Tuning a nanobody against a bacterial response regulator

The target is a response regulator from Micromonosporaceae, or possibly one domain of it: MALIMVVDDDVDVRDLIELTLRTDGHDVLSANDAPEALTAMRENQPDLLVTDQMMPGMTGLELIRAMREDHTIAEIPVILLTGADKHRDLFSVDRWLEKPFSPARLRSHVQALLNRSASHRS

The starting binder is a nanobody of 123 residues: QVQLVESGGGLVQAGGSLRLSCAASGRTLSSNSVGWFRQAPGKERESVAAIRGSRGRTHYADSVKGRFTISRDNSKNTVYLQMNSLKPEDTAVYYCAAPRSPYLMGESDFAYWGQGTQVTVSS

In silico complex, binder last:
Amino acid sequence: MALIMVVDDDVDVRDLIELTLRTDGHDVLSANDAPEALTAMRENQPDLLVTDQMMPGMTGLELIRAMREDHTIAEIPVILLTGADKHRDLFSVDRWLEKPFSPARLRSHVQALLNRSASHRS
Amino acid sequence: QVQLVESGGGLVQAGGSLRLSCAASGRTLSSNSVGWFRQAPGKERESVAAIRGSRGRTHYADSVKGRFTISRDNSKNTVYLQMNSLKPEDTAVYYCAAPRSPYLMGESDFAYWGQGTQVTVSS
Repeated sequence: MALIMVVDDDVDVRDLIELTLRTDGHDVLSANDAPEALTAMRENQPDLLVTDQMMPGMTGLELIRAMREDHTIAEIPVILLTGADKHRDLFSVDRWLEKPFSPARLRSHVQALLNRSASHRS
Repeated sequence: QVQLVESGGGLVQAGGSLRLSCAASGRTLSSNSVGWFRQAPGKERESVAAIRGSRGRTHYADSVKGRFTISRDNSKNTVYLQMNSLKPEDTAVYYCAAPRSPYLMGESDFAYWGQGTQVTVSS
């Protein structure tokens, strides 16, 4: 059980993600764009961000940068939904999910990030 | 003044292992990020692995995933890169680096760099 922030300007993709995650028992926050998402994340402190890369205004990577500059939300892990190739900023994103994707692939990435909280100790 | 010093490089045969260390002075690494990068002759420097922030989330390049493990020992203010199943393609100078801002992990965000340590993997 987690609170997951989902950001995509495509309502069909956003609805698919929401359905997939709610079926797995997660709570979901949704936003159409990055400024709305930042506001929601600051207010609600979600456990995970799933964001599209190609959005009007701010891209997914620009959203991630803005998130990382705010220490209250900087540690939230990120899944970036993108086209065929990974971006050169490998370390900026925790998981890359190529579109088109299946619900199973989305679940796998979400599970991996939610299960990693204590695996890398000093 | 933040300084990073790499150690642990050397010559190893294919299939072997090495552990690189990145010791920091002038700042505590426990709430910061460290990345490992490498550069082979005639090639661009590339990202290898990183550990981010106080929660220590890790990242790996696809070429090293499953073979390399990054870890952090906060009591020694040191980050390690355990490199297993080494291949000739892993031959490079390895650098550790830290960003100016602890959570910004883009290529241009890494401001503090070590001098590098040579890793040579013979076939």

The site spans helices and loops of the target. Its Phe91 is surrounded by the nanobody's Phe37, Ser47, Ala50, His59, Met105 and Phe110. The nanobody's CDR2 loop lies along the target's Glu75, Pro77 and Asp94, while CDR3 reaches the helix carrying Arg65, Arg68 and Glu69. Residues are numbered sequentially along each chain, without an antibody numbering scheme.

All structures here are modeled, and the effects on binding are estimates that no experiment has tested. Each candidate carries substitutions in the nanobody and is compared with the parent sequence, meaning the best design up to that point.

With histidine 59 changed to isoleucine in CDR2, the binder is predicted to bind the target more readily. The histidine packs against the target's Phe91 and Asp94 and hydrogen bonds to the backbone of Val93. Isoleucine keeps only the Phe91 contact, but a nonpolar side chain plausibly suits that exposed ring better. Elsewhere, the binder's Ser47 meets the target's Leu90, Gly106 bonds to the target's Ser92, and Arg57 is no longer near the target's like-charged Arg116. This candidate becomes the parent sequence.

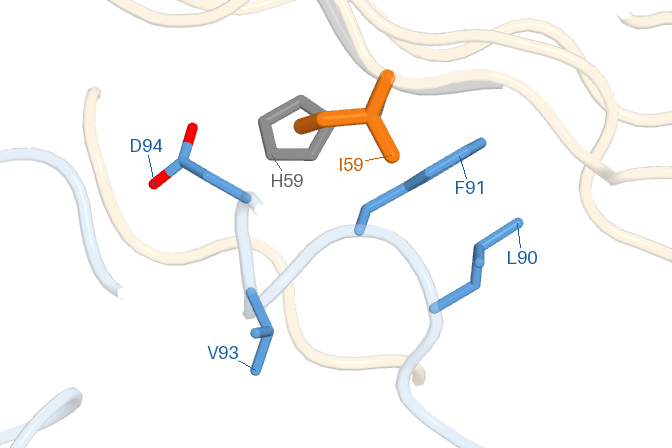
Histidine 59 to isoleucine beside the target's Leu90, Phe91, Val93 and Asp94, with the old side chain in gray, the new one in orange and target residues in blue. Here and below, any dashes link polar atoms that lie close in one sampled model; some don't hold up in repeat predictions, and the text doesn't count them.

Our model suggests that glycine 56 to alanine, together with arginine 57 to isoleucine, enhances recognition of the target. These CDR2 residues give up hydrogen bonds to the target's His120 and Leu113, and Ala56 only grazes Arg116. Where the arginine stretches past the target's Pro77 to Ser117 and His120, Ile57 rests on Pro77 and Asp94. The loop seems to sit better as a result: Arg52 now bonds to the target's backbone at Ala74 and Ile76, and the backbone of Thr58 bonds to the target's Arg95. This candidate cannot separate the two substitutions, and both are carried forward.

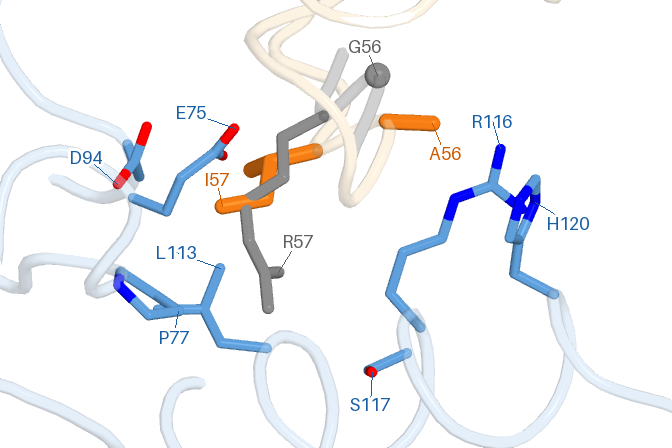
Glycine 56 to alanine and arginine 57 to isoleucine, with the target's Pro77, Asp94, Arg116 and His120.

Given arginine 52 to leucine in CDR2 and glycine 106 to glutamate in CDR3, the variant is expected to fall far short of the parent sequence in binding. The model cannot place it reliably on the target, so there are no new contacts to read. Leucine can supply neither Arg52's salt bridge to the target's Asp94 nor its hydrogen bonds to Ala74 and Ile76. Glutamate, meanwhile, puts a negative charge where Gly106 brushes the target's Asp89. Either could be responsible, and neither is kept.

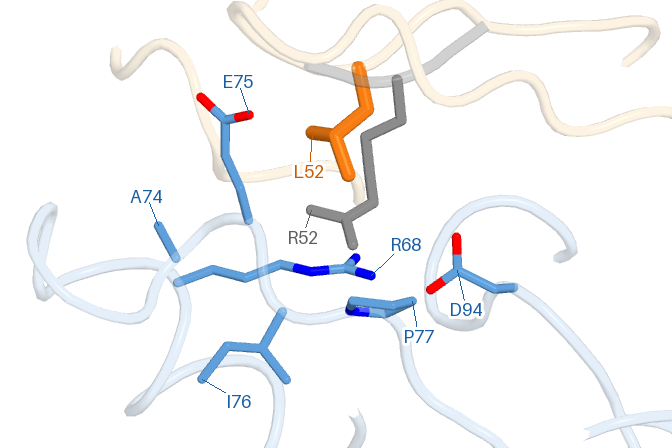
Arginine 52 to leucine, with the target's Arg68, Ala74, Ile76 and Asp94.

With alanine 56 returned to glycine and methionine 105 changed to leucine, the binder is predicted to bind about as before. Position 56 skims the target's Arg116 either way, and in CDR3 leucine takes over methionine's contact with the target's Phe91. The two are aliphatic and similar in size, which probably makes the exchange easy. The parent sequence stays, with Ala56 and Met105.

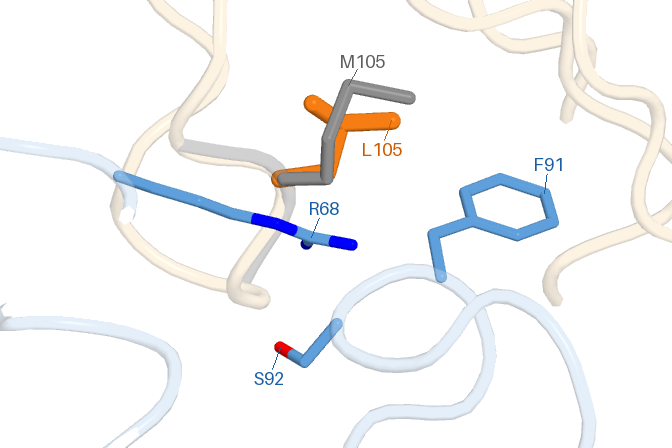
Methionine 105 to leucine, with the target's Arg68, Phe91 and Ser92.

Our model suggests that arginine 55 to tryptophan, paired with threonine 58 to glutamine, has little effect on recognition. Arg55 lies against the target's Glu75, and the broad indole also covers Ile76, Pro77, Ser117 and His120, yet the wider contact brings no net gain. Position 58 bonds to the target's Arg95 through its backbone, which glutamine does equally well. Neither is adopted.

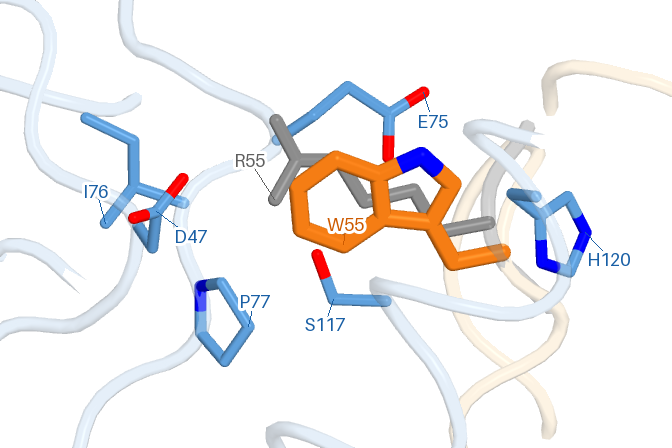
Arginine 55 to tryptophan, with the target's Glu75, Ile76, Pro77, Ser117 and His120.

Given methionine 105 to phenylalanine, the variant is expected to bind far less well than the parent sequence. The ring still meets the target's Phe91 and adds contact with Arg68, along with a backbone hydrogen bond to Ser92. However, the binder's Arg52 loses its packing on Arg68 and its bonds to Ala74 and Ile76. A rigid ring seems too bulky here, making its own contacts at a neighbor's expense. Met105 stays.

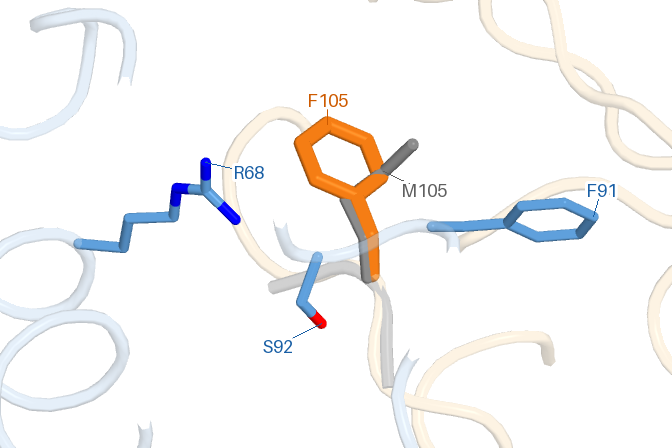
Methionine 105 to phenylalanine, with the target's Arg68, Phe91 and Ser92.

With leucine 104 changed to proline, the binder is predicted to bind much less readily. Leu104 of CDR3 lies along the target's helix at Arg65, Arg68 and Glu69, where long charged side chains offer nonpolar stems to pack against. Proline sits on the target's Phe91 instead, and Met105 shifts toward its Leu61, Ile64 and Arg65. The binder's Arg52 again lets go of Arg68, Ala74 and Ile76. Proline's constrained backbone probably reshapes the loop, and the candidate is dropped.

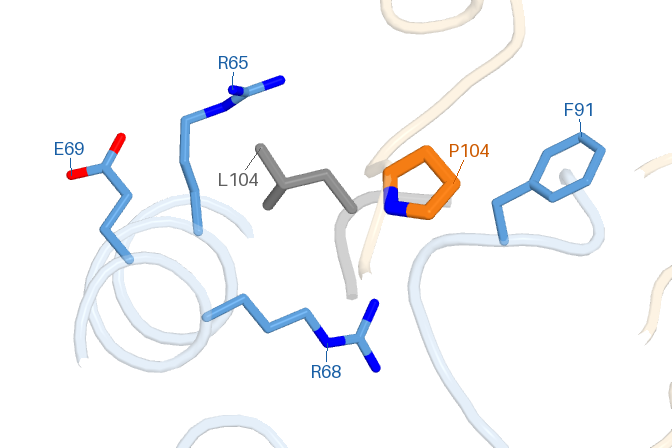
Leucine 104 to proline, with the target's Arg65, Arg68, Glu69 and Phe91.

Our model suggests that glutamate 107 to lysine, in CDR3, enhances recognition of the target. The backbone at this position hydrogen bonds to the target's Asp89, which leaves the glutamate close to another negative charge. Lysine keeps the bond and packs against Asp89. No salt bridge appears, so relief of the repulsion is the likeliest explanation. Lys107 joins the parent sequence.

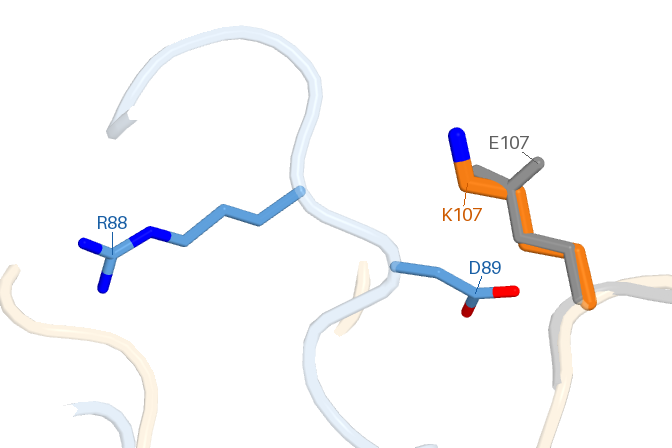
Glutamate 107 to lysine, with the target's Arg88 and Asp89.

Given tyrosine 103 to phenylalanine and glycine 106 to alanine, both in CDR3, the variant is expected to roughly equal the parent sequence in binding. Phenylalanine loses the hydrogen bond to the target's Glu75 but still packs on Arg68, Ala74 and Glu75, suggesting that the ring matters more than the hydroxyl. Ala106, like glycine, makes only glancing contact. Packing by Arg55 on the target's Glu75 and by Lys107 on Asp89 also disappears without evident cost. The parent sequence is unchanged.

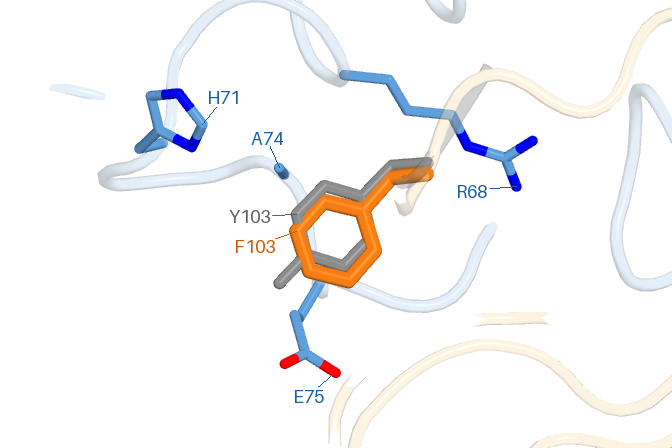
Tyrosine 103 to phenylalanine, with the target's Arg68, His71, Ala74 and Glu75.

With isoleucine 57 changed to asparagine, the binder is predicted to bind less readily. Isoleucine fits against the target's Pro77 and Asp94, whereas asparagine makes only faint contact with them and with Glu75. Lys107 also stops packing on the target's Asp89. A polar amide is probably a poor partner for the nonpolar proline ring, and Ile57 remains.

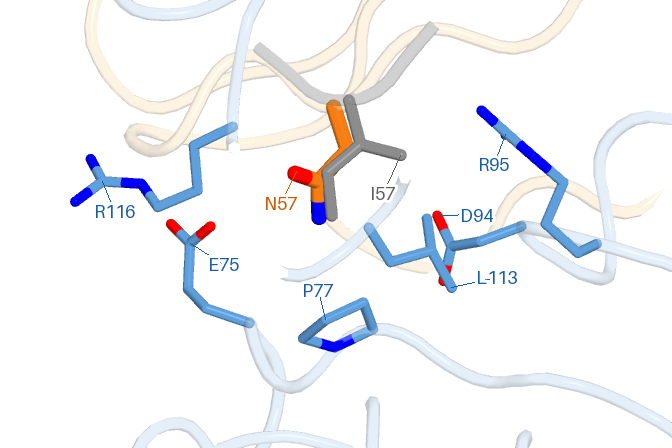
Isoleucine 57 to asparagine, with the target's Glu75, Pro77 and Asp94.

Our model suggests that serine 54 to arginine, in CDR2, leaves recognition essentially unchanged. Serine bonds to the target's Glu75 through both backbone and side chain. Arginine keeps the backbone bond and forms no salt bridge, while the neighboring Arg55 slips off Glu75. The serine hydroxyl appears dispensable, but with nothing gained, Ser54 stays.

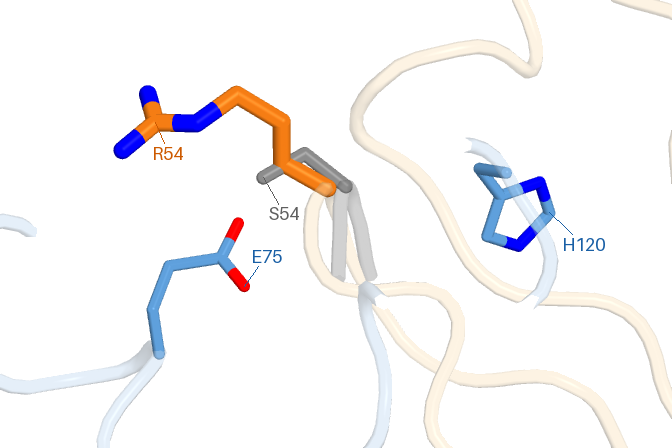
Serine 54 to arginine, with the target's Glu75 and His120.

Given glycine 53 to asparagine and isoleucine 57 to phenylalanine, the variant is expected to fall well below the parent sequence in binding. Asn53 presses on the target's Glu75, which glycine hardly reaches. Phe57 keeps the target's Pro77 but leaves Asp94 for Leu113 and Arg116. Glu75 loses its packing with Arg55 and its hydrogen bonds with Tyr103 and the Ser54 backbone. Added bulk at either position could be dislodging CDR2, and both substitutions are discarded.

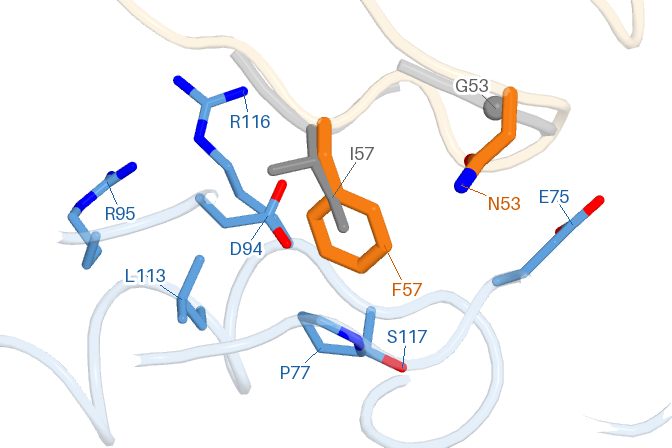
Glycine 53 to asparagine and isoleucine 57 to phenylalanine, with the target's Glu75, Pro77, Leu113 and Arg116.

With arginine 55 changed to asparagine, the binder is predicted to bind much as before. In the current parent sequence, Arg55 touches the target's Glu75, Ser117 and His120, while the shorter asparagine reaches only Ser117. Neither the charge nor the length seems to contribute much. Arg55 is retained.

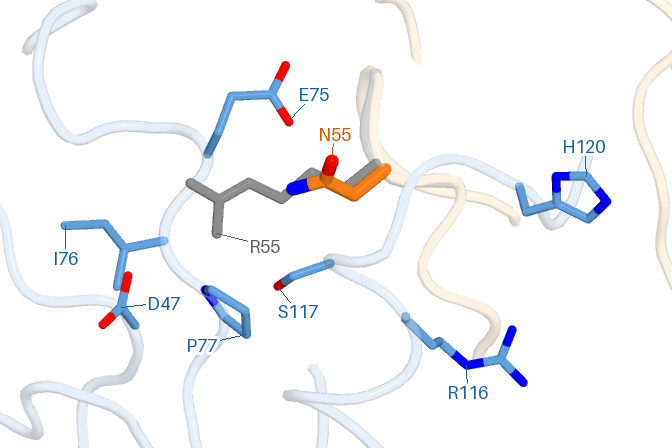
Arginine 55 to asparagine, with the target's Glu75, Ser117 and His120.

Our model suggests that arginine 55 to tyrosine makes no real difference to recognition. Tyrosine keeps arginine's contacts and adds the target's Pro77, while Lys107 loses its packing on Asp89. As with tryptophan, covering more of this surface earns nothing, so the parent sequence stands.

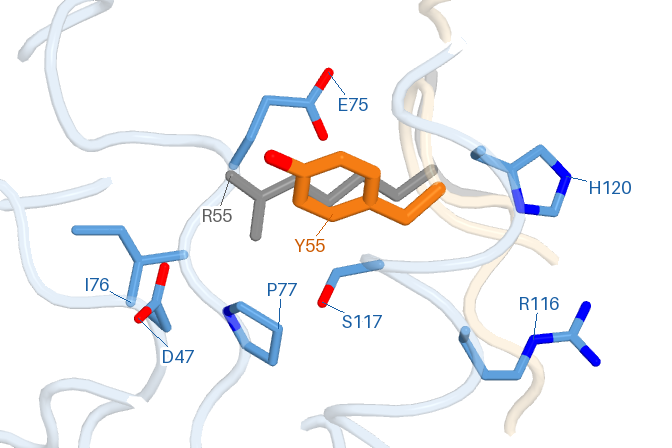
Arginine 55 to tyrosine, with the target's Glu75, Pro77, Ser117 and His120.

Given methionine 105 to alanine, the variant is expected to trail the parent sequence in binding by a wide margin. Alanine still touches the target's Phe91, but a methyl group fills much less space. Nearby, Leu104 loses the target's Glu69, and Tyr103 gives up its bond to Glu75 while gaining contact with His71. Taken with the leucine and phenylalanine candidates, this suggests that position 105 needs a medium-sized side chain to seat CDR3. Methionine is kept.

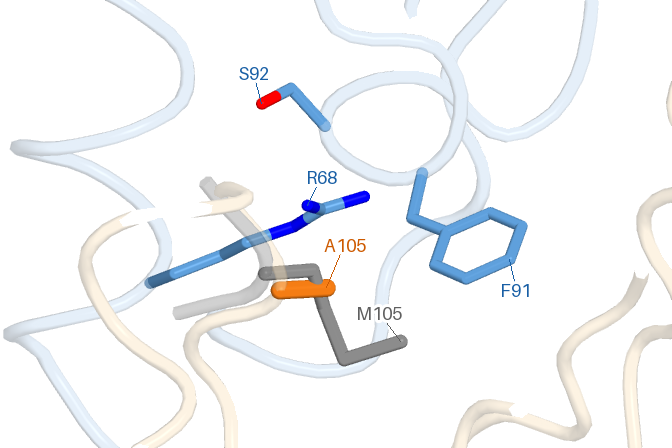
Methionine 105 to alanine, with the target's Arg68, Phe91 and Ser92.

With isoleucine 57 returned to arginine, the binder is predicted to bind far less readily. Arginine keeps the target's Pro77 but loses Asp94. The bonds from Arg52 to the target's Ala74 and Ile76, and from Thr58 to Arg95, vanish, although Gly106 regains one to Ser92. The lost bonds are those that arrived with Ala56 and Ile57. Since Ala56 is still present, the isoleucine probably accounts for that earlier gain, and it stays.

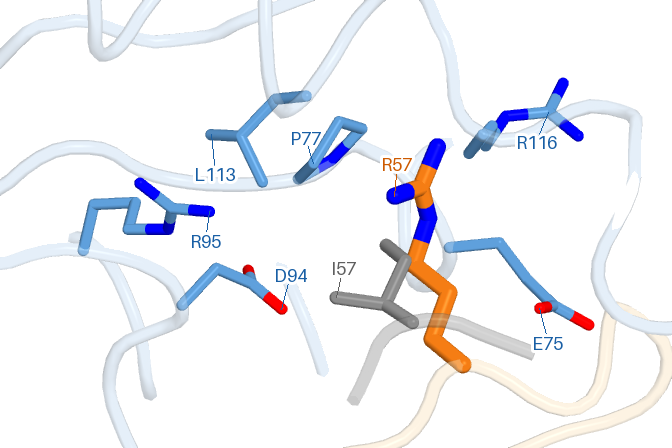
Isoleucine 57 to arginine, with the target's Pro77, Asp94, Arg95 and Arg116.

Our model suggests that arginine 55 to leucine hardly affects recognition. Leucine trades the target's Glu75, Ser117 and His120 for Pro77. Charged, polar, aromatic and aliphatic residues all fare alike here, so this position probably bears little of the load. The parent sequence keeps its arginine.

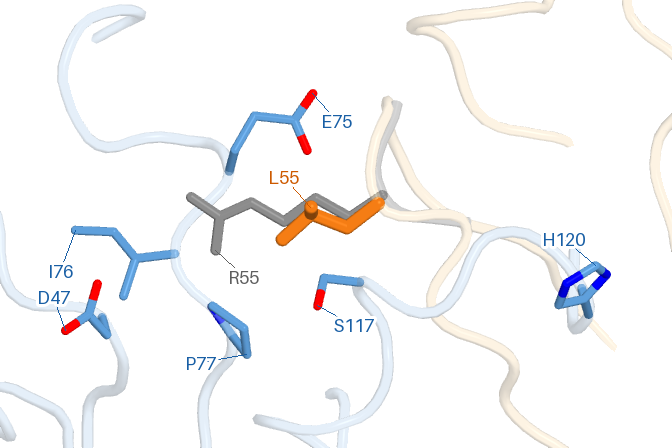
Arginine 55 to leucine, with the target's Glu75, Pro77, Ser117 and His120.

Given methionine 105 to phenylalanine and glycine 106 to leucine, the variant is expected to fall far behind the parent sequence in binding. Phe105 meets the target's Phe91, and Leu106 packs on Arg65 and Ser92, but the binder's Arg55 and Tyr103 lose their hold on Glu75 through packing and hydrogen bonding respectively. Lys107 also stops packing on Asp89. Phenylalanine already fares badly alone, so we learn only that leucine does not rescue it. The pair is set aside.

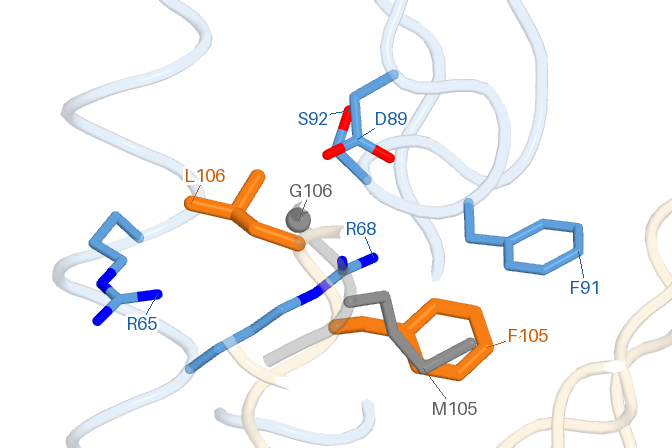
Methionine 105 to phenylalanine and glycine 106 to leucine, with the target's Arg65, Asp89, Phe91 and Ser92.

The best design overall combines glycine 56 to alanine, arginine 57 to isoleucine, histidine 59 to isoleucine and glutamate 107 to lysine. It is predicted to bind far better than the starting nanobody, with a confidently modeled interface.

Its sequence is: QVQLVESGGGLVQAGGSLRLSCAASGRTLSSNSVGWFRQAPGKERESVAAIRGSRAITIYADSVKGRFTISRDNSKNTVYLQMNSLKPEDTAVYYCAAPRSPYLMGKSDFAYWGQGTQVTVSS

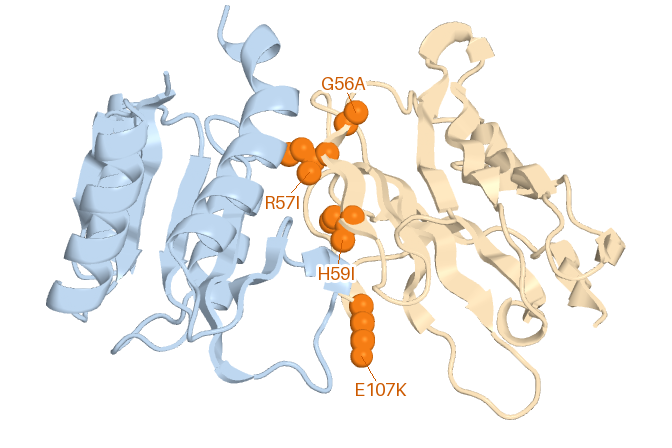
The whole final complex, with the target in pale blue, the binder in pale orange and the side chains that differ from the start as orange spheres.

The predictions favor a binder that encloses the target's Phe91 in well-fitted, mostly nonpolar side chains, including isoleucine at 59 and methionine or leucine at 105. They favor a compact hydrophobic residue at 57, with isoleucine the best tried against the target's Pro77 and Asp94, and lysine over glutamate at 107 beside the target's Asp89. Leu104 and an aromatic ring at 103 cover the target's surface from Arg65 to Glu75. Arg52, which links the target's Asp94 to its backbone at Ala74 and Ile76, looks worth preserving, though it is never changed alone.

Position 55 accepts varied side chains, and 54, 56 and 58 tolerate the alternatives tried. The predictions argue against proline at 104, phenylalanine or alanine at 105, and arginine or asparagine at 57. Larger residues at 53 and 57, and anything beyond alanine at 106, call for caution, though that evidence comes from paired substitutions. On this target, extra contact is not enough to improve predicted binding, and the gains come with side chains whose size and charge suit their neighbors.